Researcher: The target is a peptidase M28 domain-containing protein: MTKTFGTALNCIDGRTQIPVTKWLKRHFGVDYVDLITEPGMDRVLSQATYIELDRIRKNAVISIEAHHSKVIVVVGHYDCAANPVSDEQHFKDIQASVQTVRSWCLPVVVVGLWVDQFSDVYVIC

The starting antibody Fv, with its heavy (HC) and light (LC) chains each numbered sequentially, is: VH: QVQLQESGPGLVKPSQTLSLTCSFSGFSGSLRSLIIGWIRQPSGKGLEWLAHILGSGITFYNPSLKSRLTISKDTSKNQVSLKITSVTAADTAVYFCARIHHEPVVDDSWGQGTLVTVSS VL: DIQMTQSTSSLSASVGDRVTITCRASQSIISLLNWYQQKPGKAVKLLIYWISNLQSGVPSRFSGSGSGTDYTLTISSLQQEDFATYFCQQMDIFSSTFGQGTKLEIK

In silico complex, binder last:
């Protein structure tokens, strides 16, 4: 049996890592999660002109091509130091980030996730 | 298996406040992880989303009705309530509560609906 | 505000027919699109979630597809029990919008 992977585009904030990994294991049945991080990932991905987008994209391609990852999640979270905006603005940033990742035309499902102060995970889009 | 049941007044007079309650049973998870929404259906017409409330307590409302709607959650009673102020005949409908599901795992968890008639 | 339009309010078809029901969004940003079946006196039943995923216990003759603004529910070979009203739903964390419904009637 071949082990399966998912890909998480996370904030560096450690409060997100375990909740997102558990969500991916539960909902997509993955054995492993490749973590690709930036401070305030939902802010970074929502701004399509940064050079950092290219680095994030290249790492996502590696996860998909080398590990055959079957899903990408884009994660925003409460109390994010690098994106200090309201929860509602985070939801909008996550939506925009998902559109950015989908524009890379990778052959996988892309899902936007929100992690709240109780470590509950919500699907944004 | 999660079961949802609506309760409401049946008949409400125009200009009054309509109050609805959604009660839950049979769930094994944390109530904080549930998103509950209200949908209504006037006779012979389509479904209209009214509001939903996140496990965190954050609320969202149908913009066309927002000024008249209040959704709230009572975790100690496993209940979510909806109030609609200043009702008219246009508010006559079957009212459903439903669990809003996270993809990709979706349970078909709608209540059976409760009819509310607004009439003099 | 995203609006969902089911331009056909009623369809007549025969058992065995291939039936398509369409749903159009006012904007192309829809990522969560569901299809529901409603019969008189019965609970609303989820058929398809997230555009094309078949809900557990739903017959394989049902399928969903679409992208951008245009989405379809297809019944590959209509059965007697498929006589019902069908709704599409778009949702995100902020809101949810239903199509007006398409009533499928047997000739």

Modeller: The structures and binding effects that follow may be plausible, but all are computed and none is measured.

Researcher: HC Ser56 grazes target Tyr122, and LC Trp50 rests on target Phe28, Val109 and Val111. True or false: HC S56N/LC W50E strengthens binding.

Modeller: False; predicted binding gets far weaker, with no reliable bound structure. Putting a charge where a large ring meets hydrophobic side chains is a likely cause, though the HC swap may contribute. The starting sequence remains the working design.

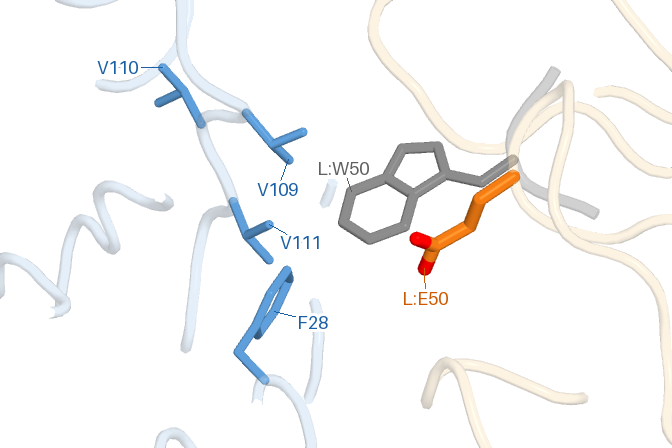
LC W50E beside target Phe28, Val109, Val110 and Val111, with the old side chain gray, the new one orange and target residues blue. The close-ups each come from a single predicted structure, whose polar contacts are dashed; the text goes by what most predictions agree on, which may be fewer bonds.

Researcher: HC Ile58 meets target Asp87, while LC Phe94 lies against target Phe91, Lys92 and Gln95. Can you tell me whether HC I58K/LC F94E improves or worsens binding?

Modeller: Neither; the prediction looks neutral. The lysine forms salt bridges with target Asp87 and Glu88 and reaches Phe91, while the glutamate keeps only the Phe91 contact. A gain at one site may offset a loss at the other. Neither swap is kept.

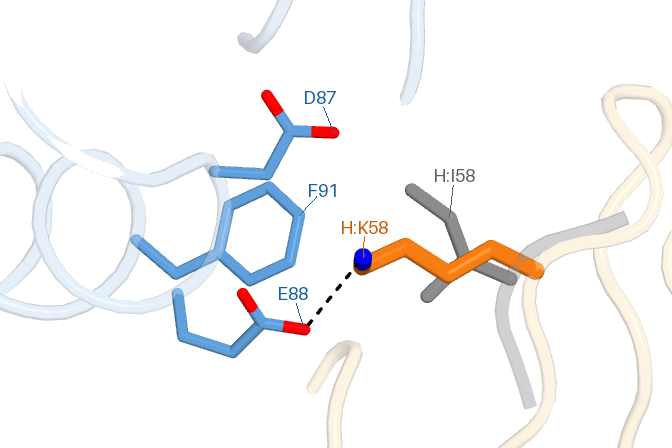
HC I58K with target Asp87, Glu88 and Phe91.

Researcher: HC Glu103 skims target Trp23, His27 and Val123, and LC Ser31 just reaches target Arg102 and Cys125. I'd welcome your opinion on whether HC E103L/LC S31F pushes affinity up or down.

Modeller: Up, by prediction, and this becomes the working design. The phenylalanine settles against target Phe28, Val109, Val111 and Val123, while the leucine only brushes Val123. Covering that hydrophobic patch seems the likelier source of the gain, but the swaps are not separated.

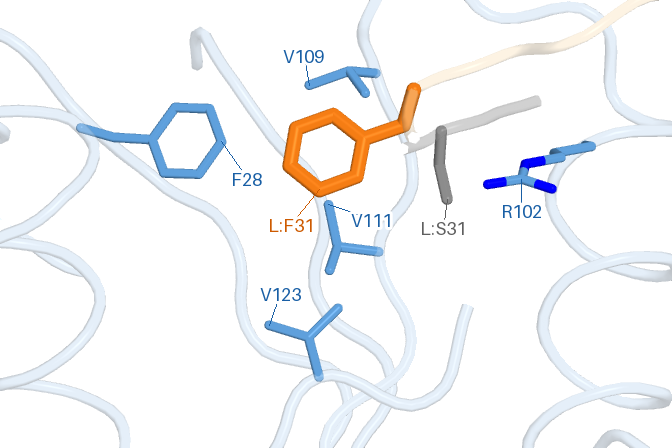
LC S31F with target Phe28, Arg102, Val109, Val111 and Val123, the old binder overlaid on the new pose.

Researcher: HC Ile35 sits against target Tyr122. Is binding enhanced by the HC I35F variant?

Modeller: No, predicted binding is essentially unaltered. Phenylalanine meets the same tyrosine and finds no new partner, suggesting that either hydrophobic side chain serves. Isoleucine stays.

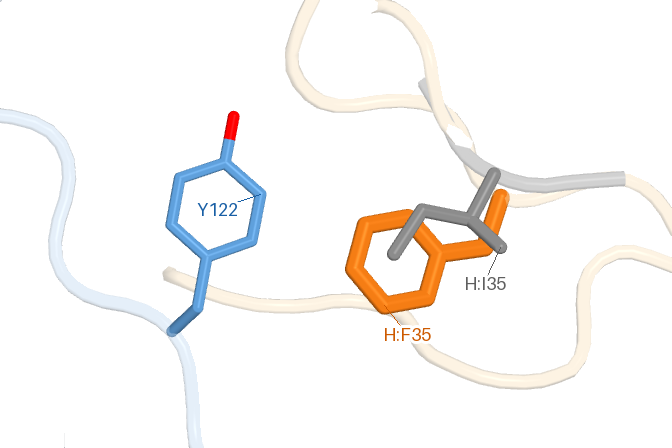
HC I35F beside target Tyr122.

Researcher: HC Leu103 only brushes target Val123, and HC Asp107 has no lasting target contact. Could HC L103E/D107F boost binding?

Modeller: Yes, it is predicted to, and both swaps enter the working design. The restored glutamate now lies against target Trp23, hydrogen-bonds to it and forms a salt bridge with target Arg26, which plausibly helps. HC Phe107 makes no stable contact either, so contacts cannot explain whatever part it plays.

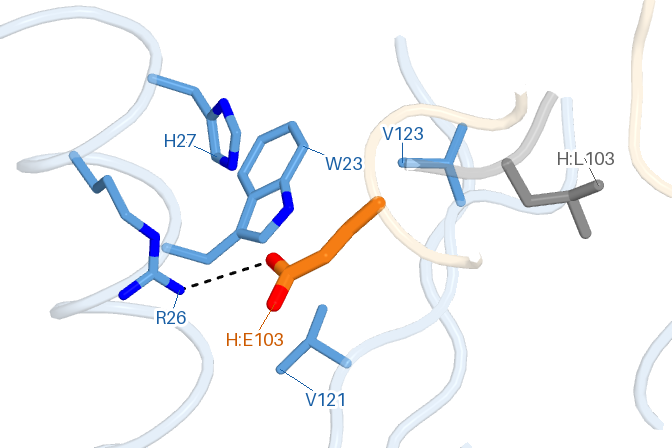
HC L103E with target Trp23, Arg26, His27, Val121 and Val123, the old binder overlaid on the new pose.

Researcher: LC Phe94 now touches target Phe91, Gln95 and Ile124. Does the LC F94Y variant weaken or strengthen the association?

Modeller: It weakens it greatly in the prediction, leaving no credible pose. Tyrosine adds only a hydroxyl, so I infer that the ring's tip has little room, or no partner for a buried polar group. Phenylalanine is retained.

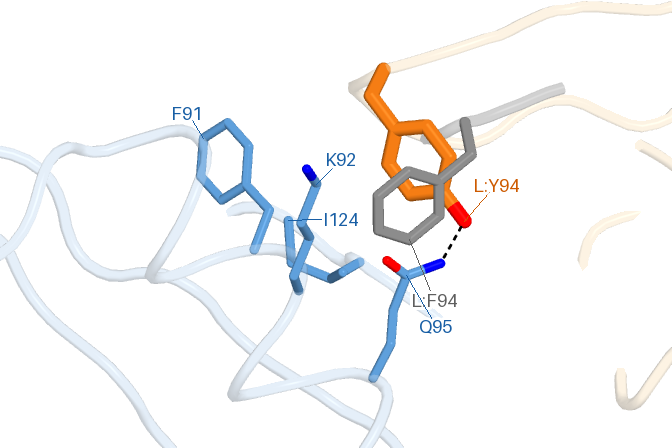
LC F94Y with target Phe91, Lys92, Gln95 and Ile124.

Researcher: HC Arg32 lies on target Phe118 and has a backbone hydrogen bond to target Tyr122; LC Asp92 contacts target Cys125. True or false: HC R32L/LC D92H strengthens binding.

Modeller: False; computed binding gets much weaker, and the antibody cannot be placed with confidence. Both swaps alter charge and shape beside the target strand running from Asp120 to Cys125, so either could disturb the fit. The working design is unchanged.

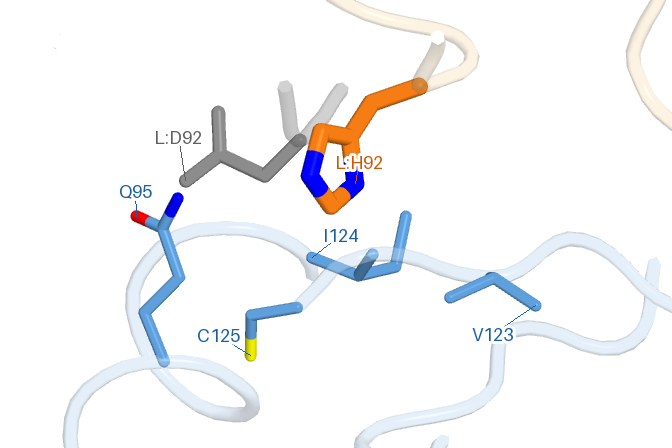
LC D92H with target Gln95, Val123, Ile124 and Cys125.

Researcher: HC Ser33 lightly touches target Asp120 and Tyr122, and LC Phe31 covers target Phe28, Val109 and Val111. Can you tell me whether HC S33R/LC F31R improves or worsens binding?

Modeller: It worsens predicted binding sharply, and no dependable complex emerges. Arginine is probably a poor match for the hydrophobic patch, although crowding at HC position 33 could also matter. Both swaps are dropped.

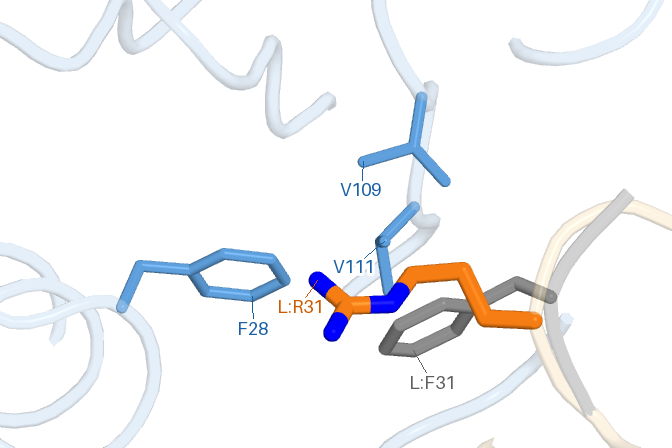
LC F31R with target Phe28, Val109 and Val111, the variant overlaid on the earlier design's pose.

Researcher: HC Phe60 grazes target Glu88 and Phe91. LC Ile93 rests against target Ile124, and their backbones hydrogen-bond. In your opinion, does HC F60I/LC I93N push affinity up or down?

Modeller: Far down, as modelled, with no trustworthy pose, so neither is kept. Asparagine could in principle make the same backbone bond, which suggests that the trouble is lost hydrophobic packing there, the missing HC ring, or both.

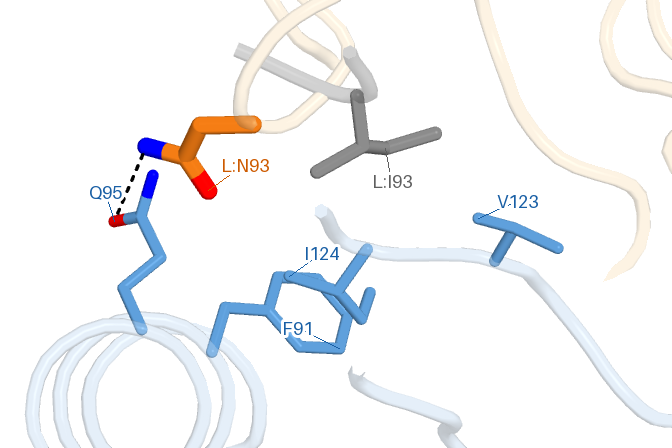
LC I93N with target Phe91, Gln95, Val123 and Ile124.

Researcher: LC Asn53 makes no persistent contact with the target. Is binding enhanced by LC N53R?

Modeller: Yes, predicted binding is enhanced, and the swap joins the working design. Arginine hydrogen-bonds to the backbone of target His27, probably because it spans a gap that asparagine cannot. Elsewhere, LC Ile93 regains contact with target Phe91, while HC Arg32 loses its backbone bond to target Tyr122.

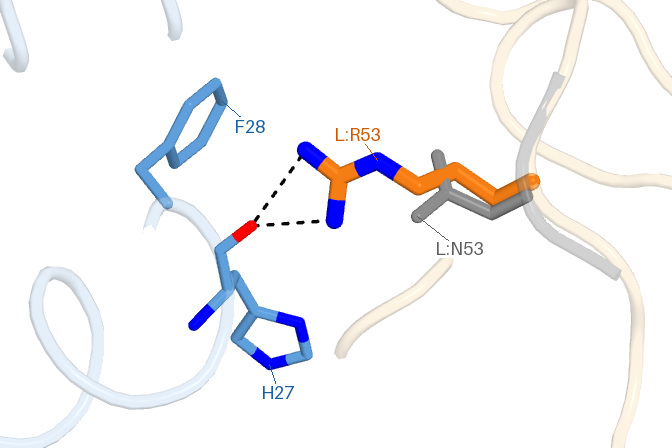
LC N53R with target His27 and Phe28.

Researcher: LC Phe94 nestles among target Phe91, Lys92, Gln95 and Ile124. Could LC F94Q boost binding?

Modeller: No, it is expected to reduce binding severely, so phenylalanine stays. Glutamine makes only glancing contacts, and the backbone bond between HC His102 and target Val123 disappears. The nonpolar ring seems to help seat the wider interface. Glutamate is tolerated here in the earlier variant, but perhaps only because of HC I58K or the different background.

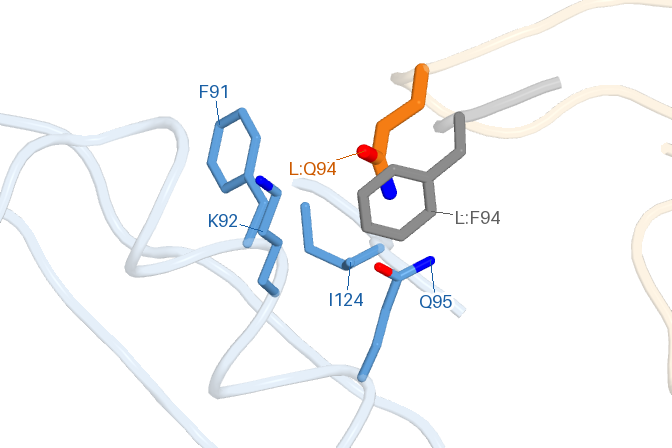
LC F94Q with target Phe91, Lys92, Gln95 and Ile124.

Researcher: HC Ser33 skims target Asp120 and Tyr122, and HC Pro104 just reaches target Val123. Does HC S33N/P104T weaken or strengthen the association?

Modeller: It strengthens the modelled association, and both swaps carry forward. Asparagine sits against target Asp120 and hydrogen-bonds to it, while threonine only brushes target His27 and Val123. HC Arg32 also recovers its backbone bond to target Tyr122. An amide donor suits a carboxylate, but removing proline may also let the loop settle, so neither swap earns sole credit.

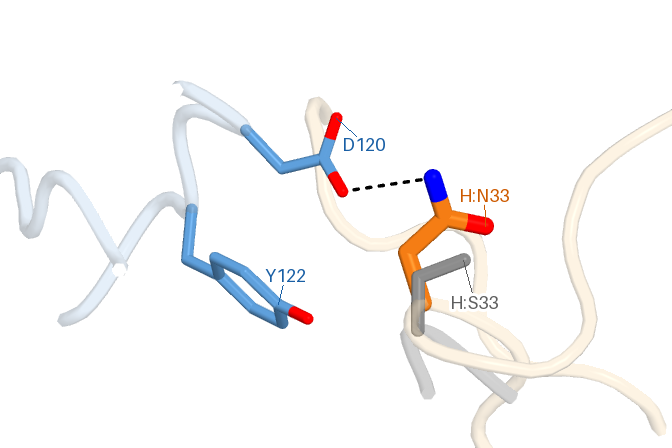
HC S33N with target Asp120 and Tyr122.

Researcher: HC Thr104 has those faint contacts with target His27 and Val123, and LC Arg53 bonds to the His27 backbone. True or false: HC T104M/LC R53Y strengthens binding.

Modeller: False; predicted binding is essentially unchanged. Methionine presses against target His27, but tyrosine gives up the hydrogen bond and merely grazes target His27 and Phe28. The effects may cancel, and the working design stands.

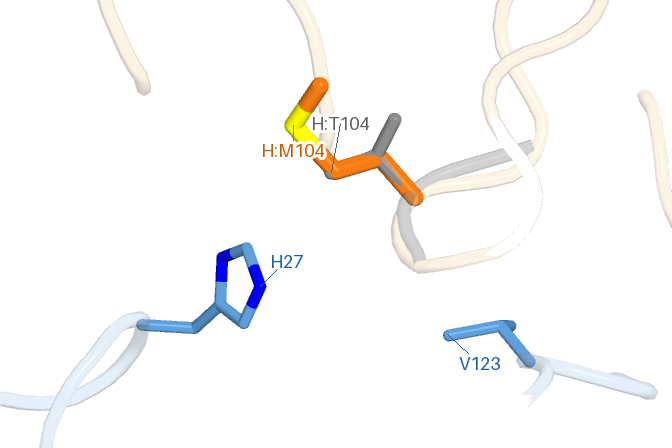
HC T104M with target His27 and Val123.

Researcher: HC Ile58 now contacts target Glu88 and Phe91, and LC Ile30 leans on target Arg102. Can you tell me whether HC I58L/LC I30S improves or worsens binding?

Modeller: Neither; it is computed to be neutral and is not adopted. Leucine keeps the same partners, while serine replaces packing against target Arg102 with a hydrogen bond. Both look like even trades.

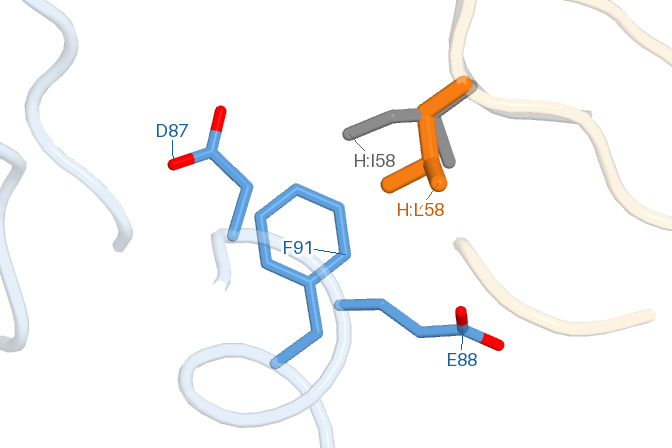
HC I58L with target Asp87, Glu88 and Phe91.

Researcher: HC His102 touches target Tyr122 and pairs backbone to backbone with target Val123; LC Ile30 still meets target Arg102. I'd welcome your view on whether HC H102R/LC I30S moves affinity up or down.

Modeller: Neither direction, the prediction suggests. Arginine keeps the histidine's contacts and adds a salt bridge to target Asp120 and a hydrogen bond to the target Val121 backbone. Serine again bonds to target Arg102. The contacts do not explain the flat result, though stripping water from charged groups can cost what pairing them gains. Neither swap is kept.

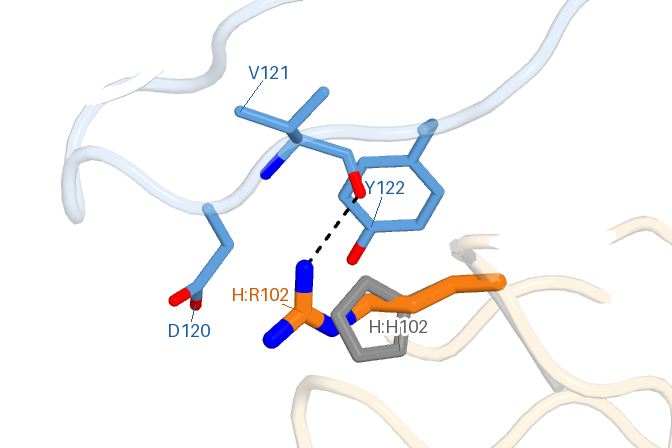
HC H102R with target Asp120, Val121 and Tyr122.

Researcher: HC Val105 rests on target Val123. Is binding enhanced by the HC V105L variant?

Modeller: No, modelled binding is about the same. Leucine additionally reaches target Ile124, but LC Phe94 loses its contact with that residue, so packing may simply be redistributed. Valine stays.

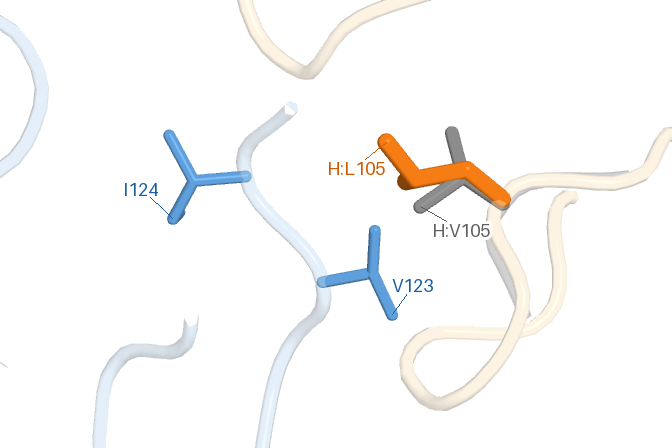
HC V105L with target Val123 and Ile124.

Researcher: HC Arg32 contacts target Phe118 and Tyr122 and forms a salt bridge with target Asp120. HC Glu103 hydrogen-bonds to target Trp23 and His27 and pairs with target Arg26. Could HC R32W/E103V boost binding?

Modeller: No, it is predicted to reduce binding, and it is set aside. Tryptophan lies against target Gln117 and Phe118 and keeps the backbone bond to Tyr122, while valine contacts only target His27. The salt bridges are gone, and the replacement packing probably fails to compensate, though the loss cannot be assigned to either swap.

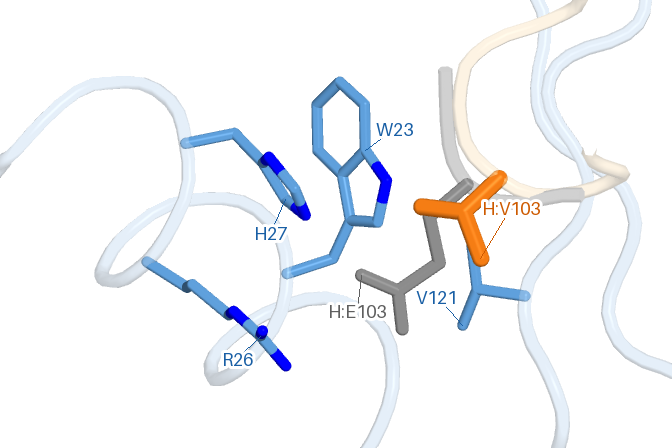
HC E103V with target Trp23, Arg26, His27 and Val121.

Researcher: Which design comes out best overall?

Modeller: The working design carrying HC S33N/P104T/D107F and LC S31F/N53R, which is predicted to bind far better than the start and has a confidently modelled interface: VH: QVQLQESGPGLVKPSQTLSLTCSFSGFSGSLRNLIIGWIRQPSGKGLEWLAHILGSGITFYNPSLKSRLTISKDTSKNQVSLKITSVTAADTAVYFCARIHHETVVFDSWGQGTLVTVSS VL: DIQMTQSTSSLSASVGDRVTITCRASQSIIFLLNWYQQKPGKAVKLLIYWISRLQSGVPSRFSGSGSGTDYTLTISSLQQEDFATYFCQQMDIFSSTFGQGTKLEIK

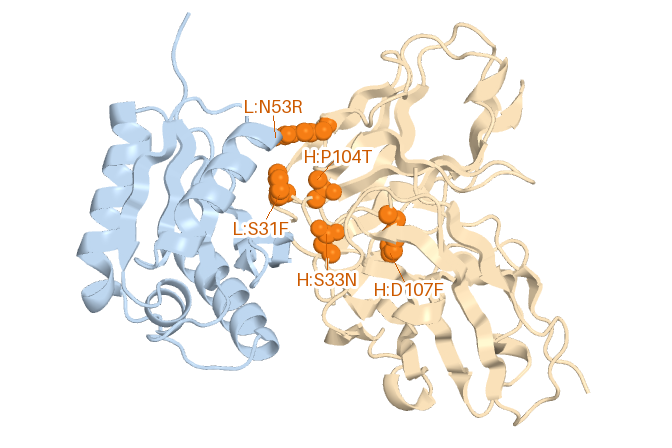
The whole final complex, with the target pale blue, the binder pale orange and side chains that differ from the start as orange spheres.

Researcher: What does this target want from a binder?

Modeller: The predictions favor aromatic rings on its hydrophobic surfaces: LC Phe31 over target Phe28, Val109 and Val111, LC Trp50 against target Trp23, His27 and Phe28, and LC Phe94 by target Phe91 and Ile124. Along the target strand, HC His102 and LC Ile93 pair with the backbones of Val123 and Ile124, respectively.

Around these, they favor matched polar partners: HC Arg32 and Asn33 for target Asp120, an acidic HC Glu103 for target Arg26, and a long donor, LC Arg53, for the target His27 backbone. HC positions 35, 58 and 105 accept other hydrophobic side chains without apparent gain.

The clearest things to avoid are tyrosine and glutamine at LC position 94. Paired swaps also argue, less decisively, against charges at LC positions 31 and 50, a polar side chain at LC position 93, and hydrophobic replacements for HC Arg32. Extra contacts alone do not ensure stronger predicted binding.